The target is an HxlR family transcriptional regulator.

Target sequence: MDLLGDWWTPLVLREAFYGIRRFDDFQRELGIARNTLTNRLRRLVDEGLLEKRLYQSEPRRYDYVLTEKGSDFFGVLAAMSRWGDRWLAGEEGPPVTFHHDACGRDSHAEVVCAACGKPMRAENTSMRMGPGYPQRLRSRSDAQRRFSTA

Starting binder sequence: GHFLLQLQFMIFIFLFDTYGDSIMKNPKLKKKFKKEFLKLFKDMKKYLKEYAKEYGEDNEEYKEKYEDFKEIFDRLIKYFDKEEPDLEKKVFGN

Computed backbone of the complex, before any changes:
Amino acid sequence: MDLLGDWWTPLVLREAFYGIRRFDDFQRELGIARNTLTNRLRRLVDEGLLEKRLYQSEPRRYDYVLTEKGSDFFGVLAAMSRWGDRWLAGEEGPPVTFHHDACGRDSHAEVVCAACGKPMRAENTSMRMGPGYPQRLRSRSDAQRRFSTA
Amino acid sequence: GHFLLQLQFMIFIFLFDTYGDSIMKNPKLKKKFKKEFLKLFKDMKKYLKEYAKEYGEDNEEYKEKYEDFKEIFDRLIKYFDKEEPDLEKKVFGN
């Protein structure tokens, strides 16, 4: 299943990052039909972004919890939220504040270099051909243009 | 494919749903997001129409995509007030 074809994915995962785990809570926050939510949660479990967990055995009750794969999507949403906080939020400020538990401060996401920890920005980052670049394209002149630096 | 359209649609949905209240209070952003709302939903409807033409209106994937399209539209249209009553007609009326 194509994750980019499931348009609910960012909204469902946003609610999961807010701490929502139960079907009825997802339905209330998202305001969608039960059969639609059932199908979307099933797809997210099938794609490995959520895990359906039994939290009570009598009667049987389930939570939907983030997997490692699903939790990794947080970086995508946090980066979009940083841009949205800057360019789309009003004078009242961002709609949601990120509290960083490790340092104890309210903050925002920053894209950083994994090697040195310093900010990674368009003006200080150059592109290089990676090991996954298609073999059939490596010797073409447009590959040279694409990866040359000024 | 329609990879770029679907990516644009997902990004737009997340941003508009997250920041919709502040967007609607800013006249410049409101105008831009209304224009983009109409463009993306019309483009996605066209994509879904092409999908139905190729695979059939009884196709289960088409039915799910169309249901998602409509329910997301219904969620996001709530950010517009009564003065925008014909947005549904502009998207679904043709």

All structures and binding effects described here are predicted by computation, and none has been measured.

## Variant 1

Q: Binder Ile13 touches target Leu11, binder Phe14 lies against target Pro10, Arg14, Leu77 and Met80, and binder Glu64 forms salt bridges with target Arg40 and Arg43. What does p.Ile13Glu + p.Phe14Tyr + p.Glu64Lys do?

A: Predicted binding is weaker, with no reliable placement, so the starting design remains the parent. Glutamate beside a leucine and lysine facing arginines may both be costly.

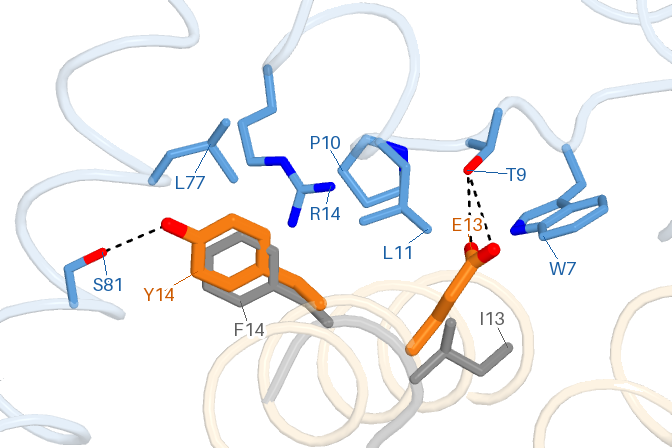
Edits p.Phe14Tyr + p.Ile13Glu near target Pro10, Leu11 and Arg14, with old side chains gray, new ones orange and target residues blue. In every panel, a dashed line is a polar contact in that particular model; the discussion ignores those that don't recur across predictions.

## Variant 2

Q: In binder helix 1, Phe9 touches target Trp7, while Asp17 meets target Leu11 and pairs with target Arg14. How does p.Phe9Trp + p.Asp17Pro fare?

A: It comes out far behind in the prediction, and the complex is uncertain. Proline cannot keep the salt bridge and probably distorts the helix, though the larger ring could also matter.

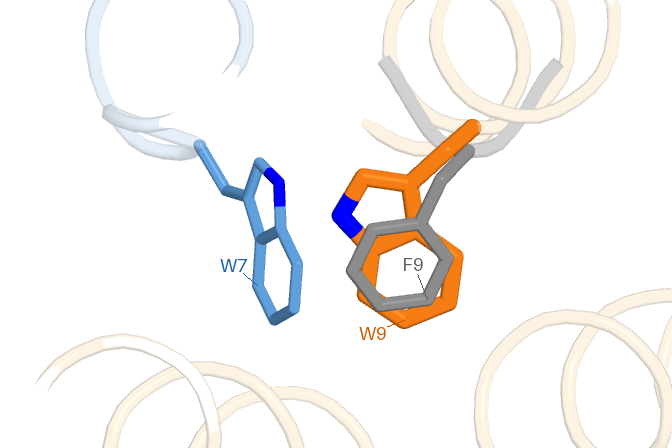
Edit p.Phe9Trp beside target Trp7.

## Variant 3

Q: Binder Phe14 sits by target Leu77 and Met80, and binder Ile72 by target Trp7 and Trp8. What about p.Phe14Tyr + p.Ile72Leu?

A: Predicted binding is about the same, and the parent stays. Both replacements keep their contacts, with Tyr14 adding a hydrogen bond to target Ser81. These similar side chains seem tolerated.

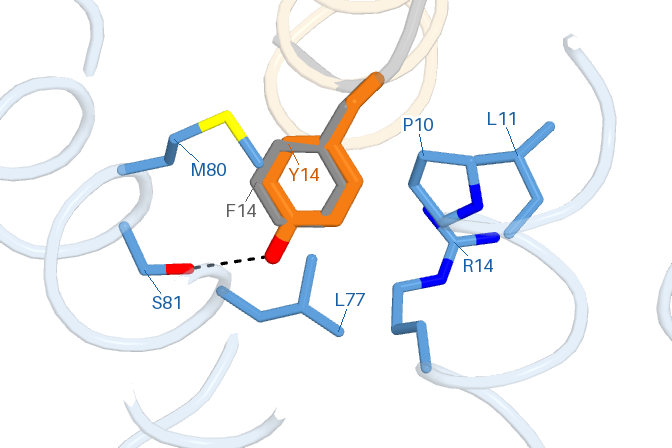
Edit p.Phe14Tyr with target Leu77, Met80 and Ser81.

## Variant 4

Q: Binder Met10, in helix 1, touches target Leu4, Trp7 and Pro10, and binder Ile72 meets target Trp7 and Trp8. What follows from p.Met10Phe + p.Ile72Leu?

A: This is a better predicted binder and becomes the parent. Phe10 leaves target Trp7 and gains Thr9, Phe73 and Leu77, while binder Tyr47 and Phe69 now contact that tryptophan. Leu72 keeps the old contacts. The ring plausibly fills a hydrophobic pocket, although its effect is not isolated.

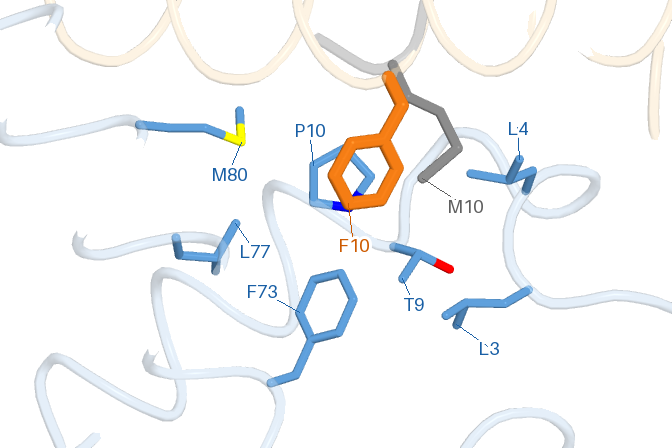
Edit p.Met10Phe among target Leu4, Pro10, Phe73 and Leu77.

## Variant 5

Q: Binder Phe10 reaches target Phe73, binder Ile13 touches target Pro10 and Leu11, and binder Leu72 meets target Trp7 and Trp8. What happens with p.Phe10Met + p.Ile13Val + p.Leu72Lys?

A: Predicted binding is much weaker, and no dependable arrangement emerges. Losing the ring and putting a charge at a nonpolar contact are both plausible causes.

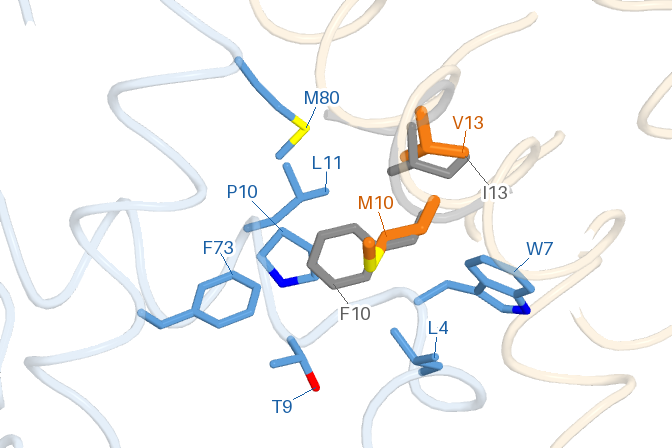
Edits p.Phe10Met + p.Ile13Val near target Pro10, Leu11 and Phe73.

## Variant 6

Q: Binder Leu7 rests against target Leu4, and binder Glu67 grazes target Thr36. Does p.Leu7Val + p.Glu67Gln matter?

A: The prediction is roughly level, so neither edit is kept. Val7 only brushes target Leu4, and Gln67 skims target Ala33 and Thr36, suggesting that these contacts are peripheral.

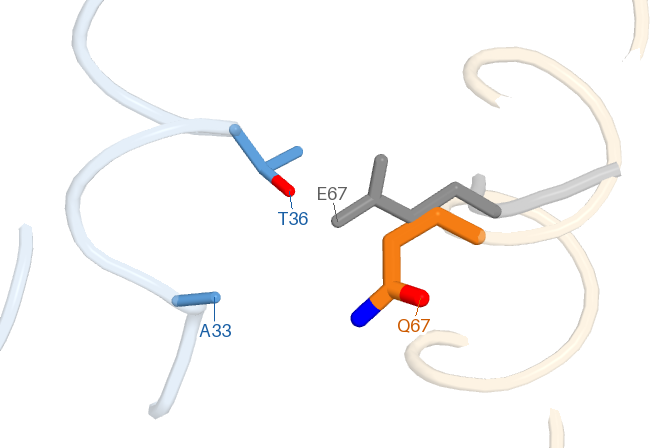
Edit p.Glu67Gln beside target Ala33 and Thr36.

## Variant 7

Q: In binder helix 3, Glu67 grazes target Thr36, while Glu71 hydrogen-bonds to that threonine and the target Ala33 backbone. How does p.Glu67Asn + p.Glu71Trp compare?

A: It is a poorer predicted binder. Asn67 makes no lasting contact, while Trp71 lies against target Trp8, Leu11 and Leu30 and bonds to the Gly31 backbone. Binder Lys65 and Leu72 lose their packing with target Trp7, so the new contacts may not repay those lost.

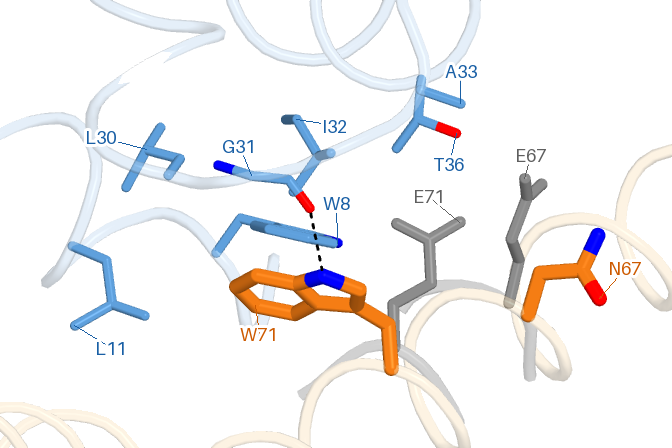
Edits p.Glu71Trp + p.Glu67Asn near target Trp8, Leu30 and Thr36.

## Variant 8

Q: Binder Glu64 pairs with target Arg43 and bonds through its backbone to target Arg40. Binder Pro85, in helix 4, has no regular partner. What does p.Glu64Met + p.Pro85Asp bring?

A: It is expected to enhance affinity, and both edits enter the parent. Met64 keeps the backbone bond and lies along target Asn39, Arg40 and Arg43, while binder Glu61 takes over the salt bridge. Added packing may explain the gain, but binder Asp85, still without steady contact, could contribute.

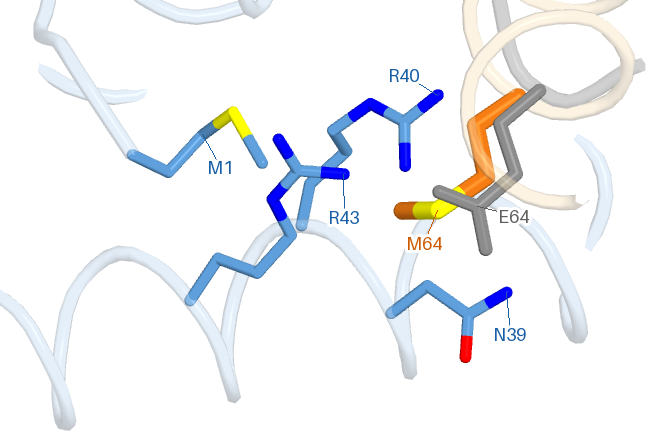
Edit p.Glu64Met with target Asn39, Arg40 and Arg43.

## Variant 9

Q: Binder Met64 lies along target Arg40, binder Lys65 meets target Gly5 and Trp7, and binder Glu71 bonds to target Ala33 and Thr36. What of p.Met64Ser + p.Lys65Trp + p.Glu71Phe?

A: The variant comes out far behind in the prediction. Ser64 disengages, Trp65 touches target Leu4, and Phe71 touches target Ala33. The hydrogen bonds from these positions disappear, probably loosening helix 3's hold.

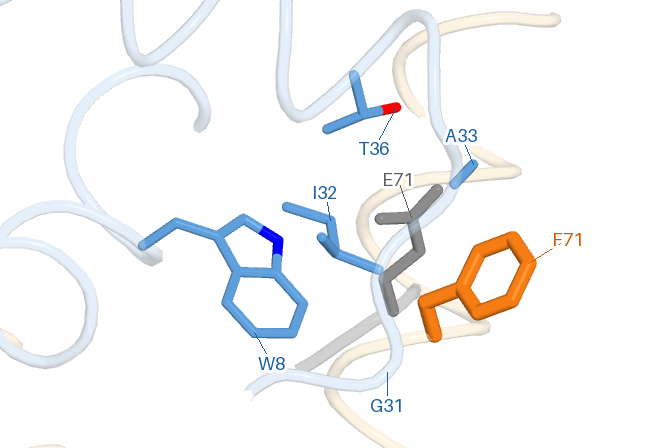
Edit p.Glu71Phe near target Trp8, Ala33 and Thr36.

## Variant 10

Q: Binder Gln6 touches target Leu4 and bonds to target Trp7, binder Lys30 has no steady partner, and binder Glu67 grazes target Thr36. Where does p.Gln6Phe + p.Lys30Arg + p.Glu67Gln land?

A: Predicted binding hardly changes, and the parent stays. Phe6 covers target Leu4, Gly5 and Trp7, Gln67 bonds to target Asn35 and Thr36, and Arg30 remains unengaged. Hydrogen bonds lost from binder Gln6 and Arg75 may offset the gains.

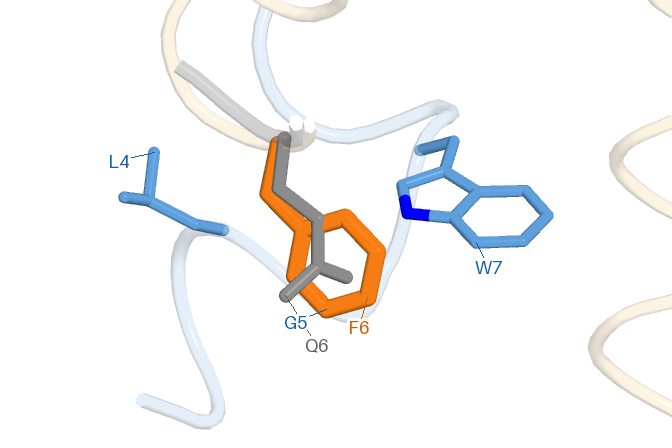
Edit p.Gln6Phe with target Leu4, Gly5 and Trp7.

## Variant 11

Q: Binder Ile13 touches target Pro10 and Leu11, whereas binder Lys63 lacks a stable contact. What does p.Ile13Val + p.Lys63Gln change?

A: Expected affinity is similar, and neither edit is kept. Val13 holds the same partners and Gln63 finds none, so a smaller nonpolar residue apparently suffices at 13.

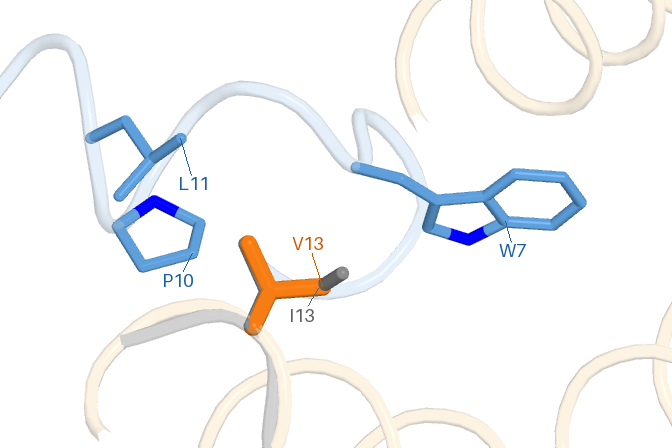
Edit p.Ile13Val beside target Pro10 and Leu11.

## Variant 12

Q: Binder Leu48, in helix 2, touches target Trp7, and binder Leu72 touches target Trp7 and Trp8. How does p.Leu48Tyr + p.Leu72Ile do?

A: It is a much poorer predicted binder. Both replacements keep their partners, and Tyr48 adds a hydrogen bond to target Trp7. However, that tryptophan loses its bond to binder Gln6 and its packing with binder Tyr47, suggesting a site sensitive to shape.

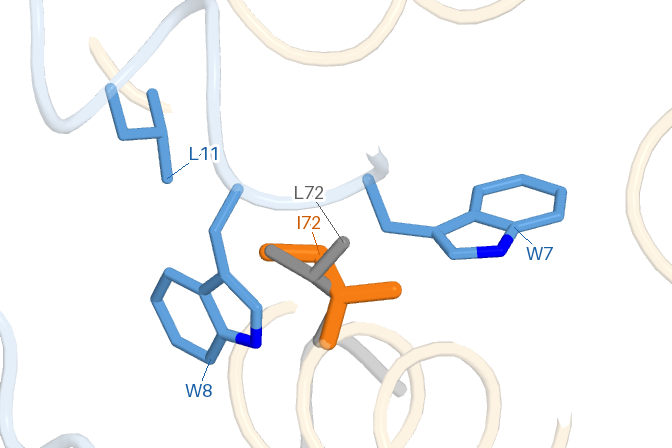
Edit p.Leu72Ile near target Trp7, Trp8 and Leu11.

## Variant 13

Q: Binder Asp68 pairs with target Arg40 and bonds to the target Trp7 backbone, while binder Glu71 bonds to target Ala33 and Thr36. What comes of p.Asp68Tyr + p.Glu71Met?

A: The pair is expected to reduce affinity greatly. Tyr68 meets target Thr36 and Arg40 and bonds to target Asn39 and Trp8, and Met71 touches target Ile32, Ala33 and Thr36. These contacts seemingly cannot replace the salt bridge and original hydrogen bonds.

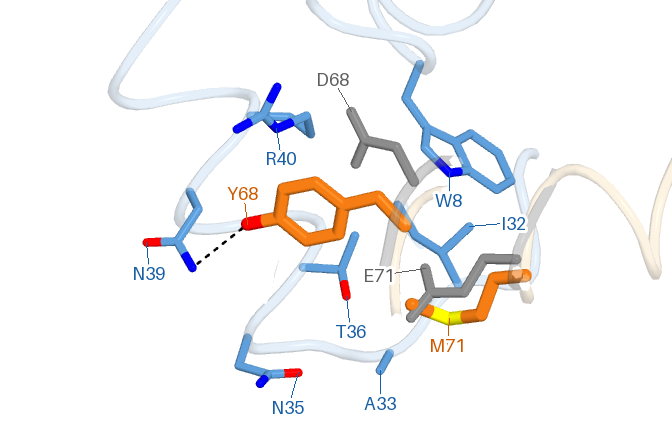
Edits p.Asp68Tyr + p.Glu71Met with target Ala33, Thr36, Asn39 and Arg40.

## Variant 14

Q: Binder Ile11 touches target Met80, binder Phe14 meets target Arg14, Leu77 and Met80, and binder Tyr47 touches target Trp7. What about p.Ile11Val + p.Phe14Glu + p.Tyr47Gln?

A: Predicted binding is far weaker. Val11 and Glu14 keep the same neighbors, while Gln47 shifts to target Leu4. A charge beside nonpolar residues and the lost ring against target Trp7 may share the blame.

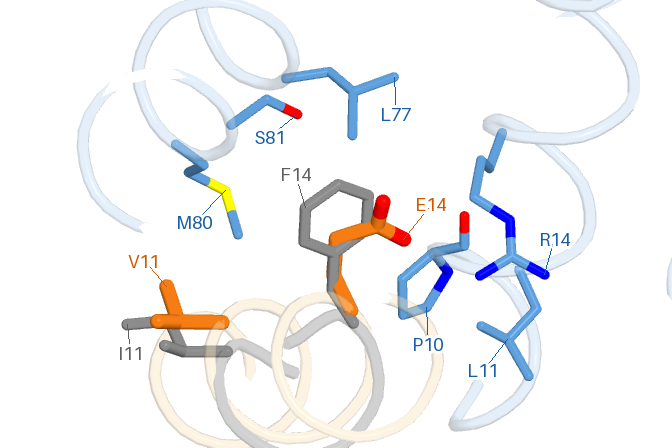
Edits p.Phe14Glu + p.Ile11Val near target Arg14, Leu77 and Met80.

## Variant 15

Q: Binder Phe10 reaches target Phe73 and Leu77, binder Ser22 bonds to the target Leu88 backbone, and binder Leu72 meets target Trp7 and Trp8. What does p.Phe10Met + p.Ser22Ala + p.Leu72Ile yield?

A: The result is a far poorer predicted binder. Met10 retreats to target Leu4, Trp7 and Pro10, Ala22 loses the hydrogen bond, and Ile72 keeps its partners. This fits a preference for a ring at 10, without separating the edits.

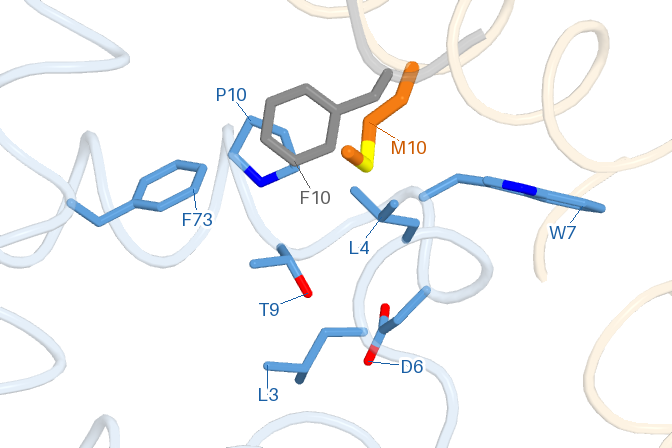
Edit p.Phe10Met among target Leu4, Trp7, Pro10 and Phe73.

## Variant 16

Q: Binder Gln6 meets target Leu4 and Trp7, binder Asp21 has no lasting contact, and binder Glu67 grazes target Thr36. How does p.Gln6Phe + p.Asp21Lys + p.Glu67Gln fare?

A: It comes out ahead in the prediction, and all its edits are kept. Phe6 again covers target Leu4, Gly5 and Trp7, and Gln67 bonds to target Asn35 and Thr36. Variant 10 differs only at binder positions 21 and 30, neither steadily touching the target, so contacts do not explain the different outcomes.

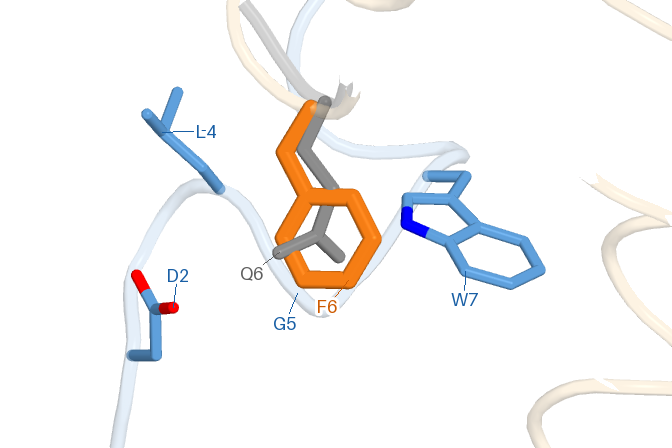
Edit p.Gln6Phe beside target Asp2, Leu4, Gly5 and Trp7.

## What the target wants

Variant 16 is the best overall and a far better predicted binder than the start, carrying p.Gln6Phe + p.Met10Phe + p.Asp21Lys + p.Glu64Met + p.Glu67Gln + p.Ile72Leu + p.Pro85Asp.

Final binder sequence: GHFLLFLQFFIFIFLFDTYGKSIMKNPKLKKKFKKEFLKLFKDMKKYLKEYAKEYGEDNEEYKMKYQDFKELFDRLIKYFDKEEDDLEKKVFGN

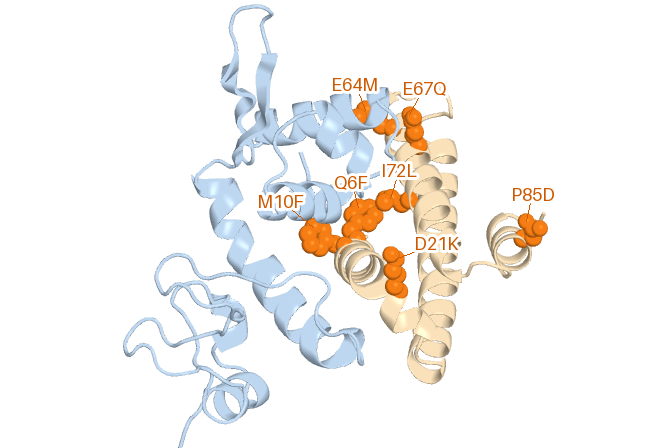
The final complex, with the target pale blue, the binder pale orange and side chains that differ from the start as orange spheres.

In binder helix 1, the predictions favor phenylalanine at 10, reaching target Phe73 and Leu77, isoleucine or valine at 13, and an aromatic ring at 14. Around target Trp7, they favor retaining binder Tyr47, Leu48 and an aliphatic residue at 72, and they accommodate Phe6.

In binder helix 3, they favor Asp68 facing target Arg40 and Glu71 bonding to target Thr36, with Met64 and Gln67 fitting alongside. Because the edits come in groups, these preferences are inferred. The predictions argue against charges at binder positions 13, 14 or 72, proline within helix 1, and bulky, mostly nonpolar replacements at 68 and 71.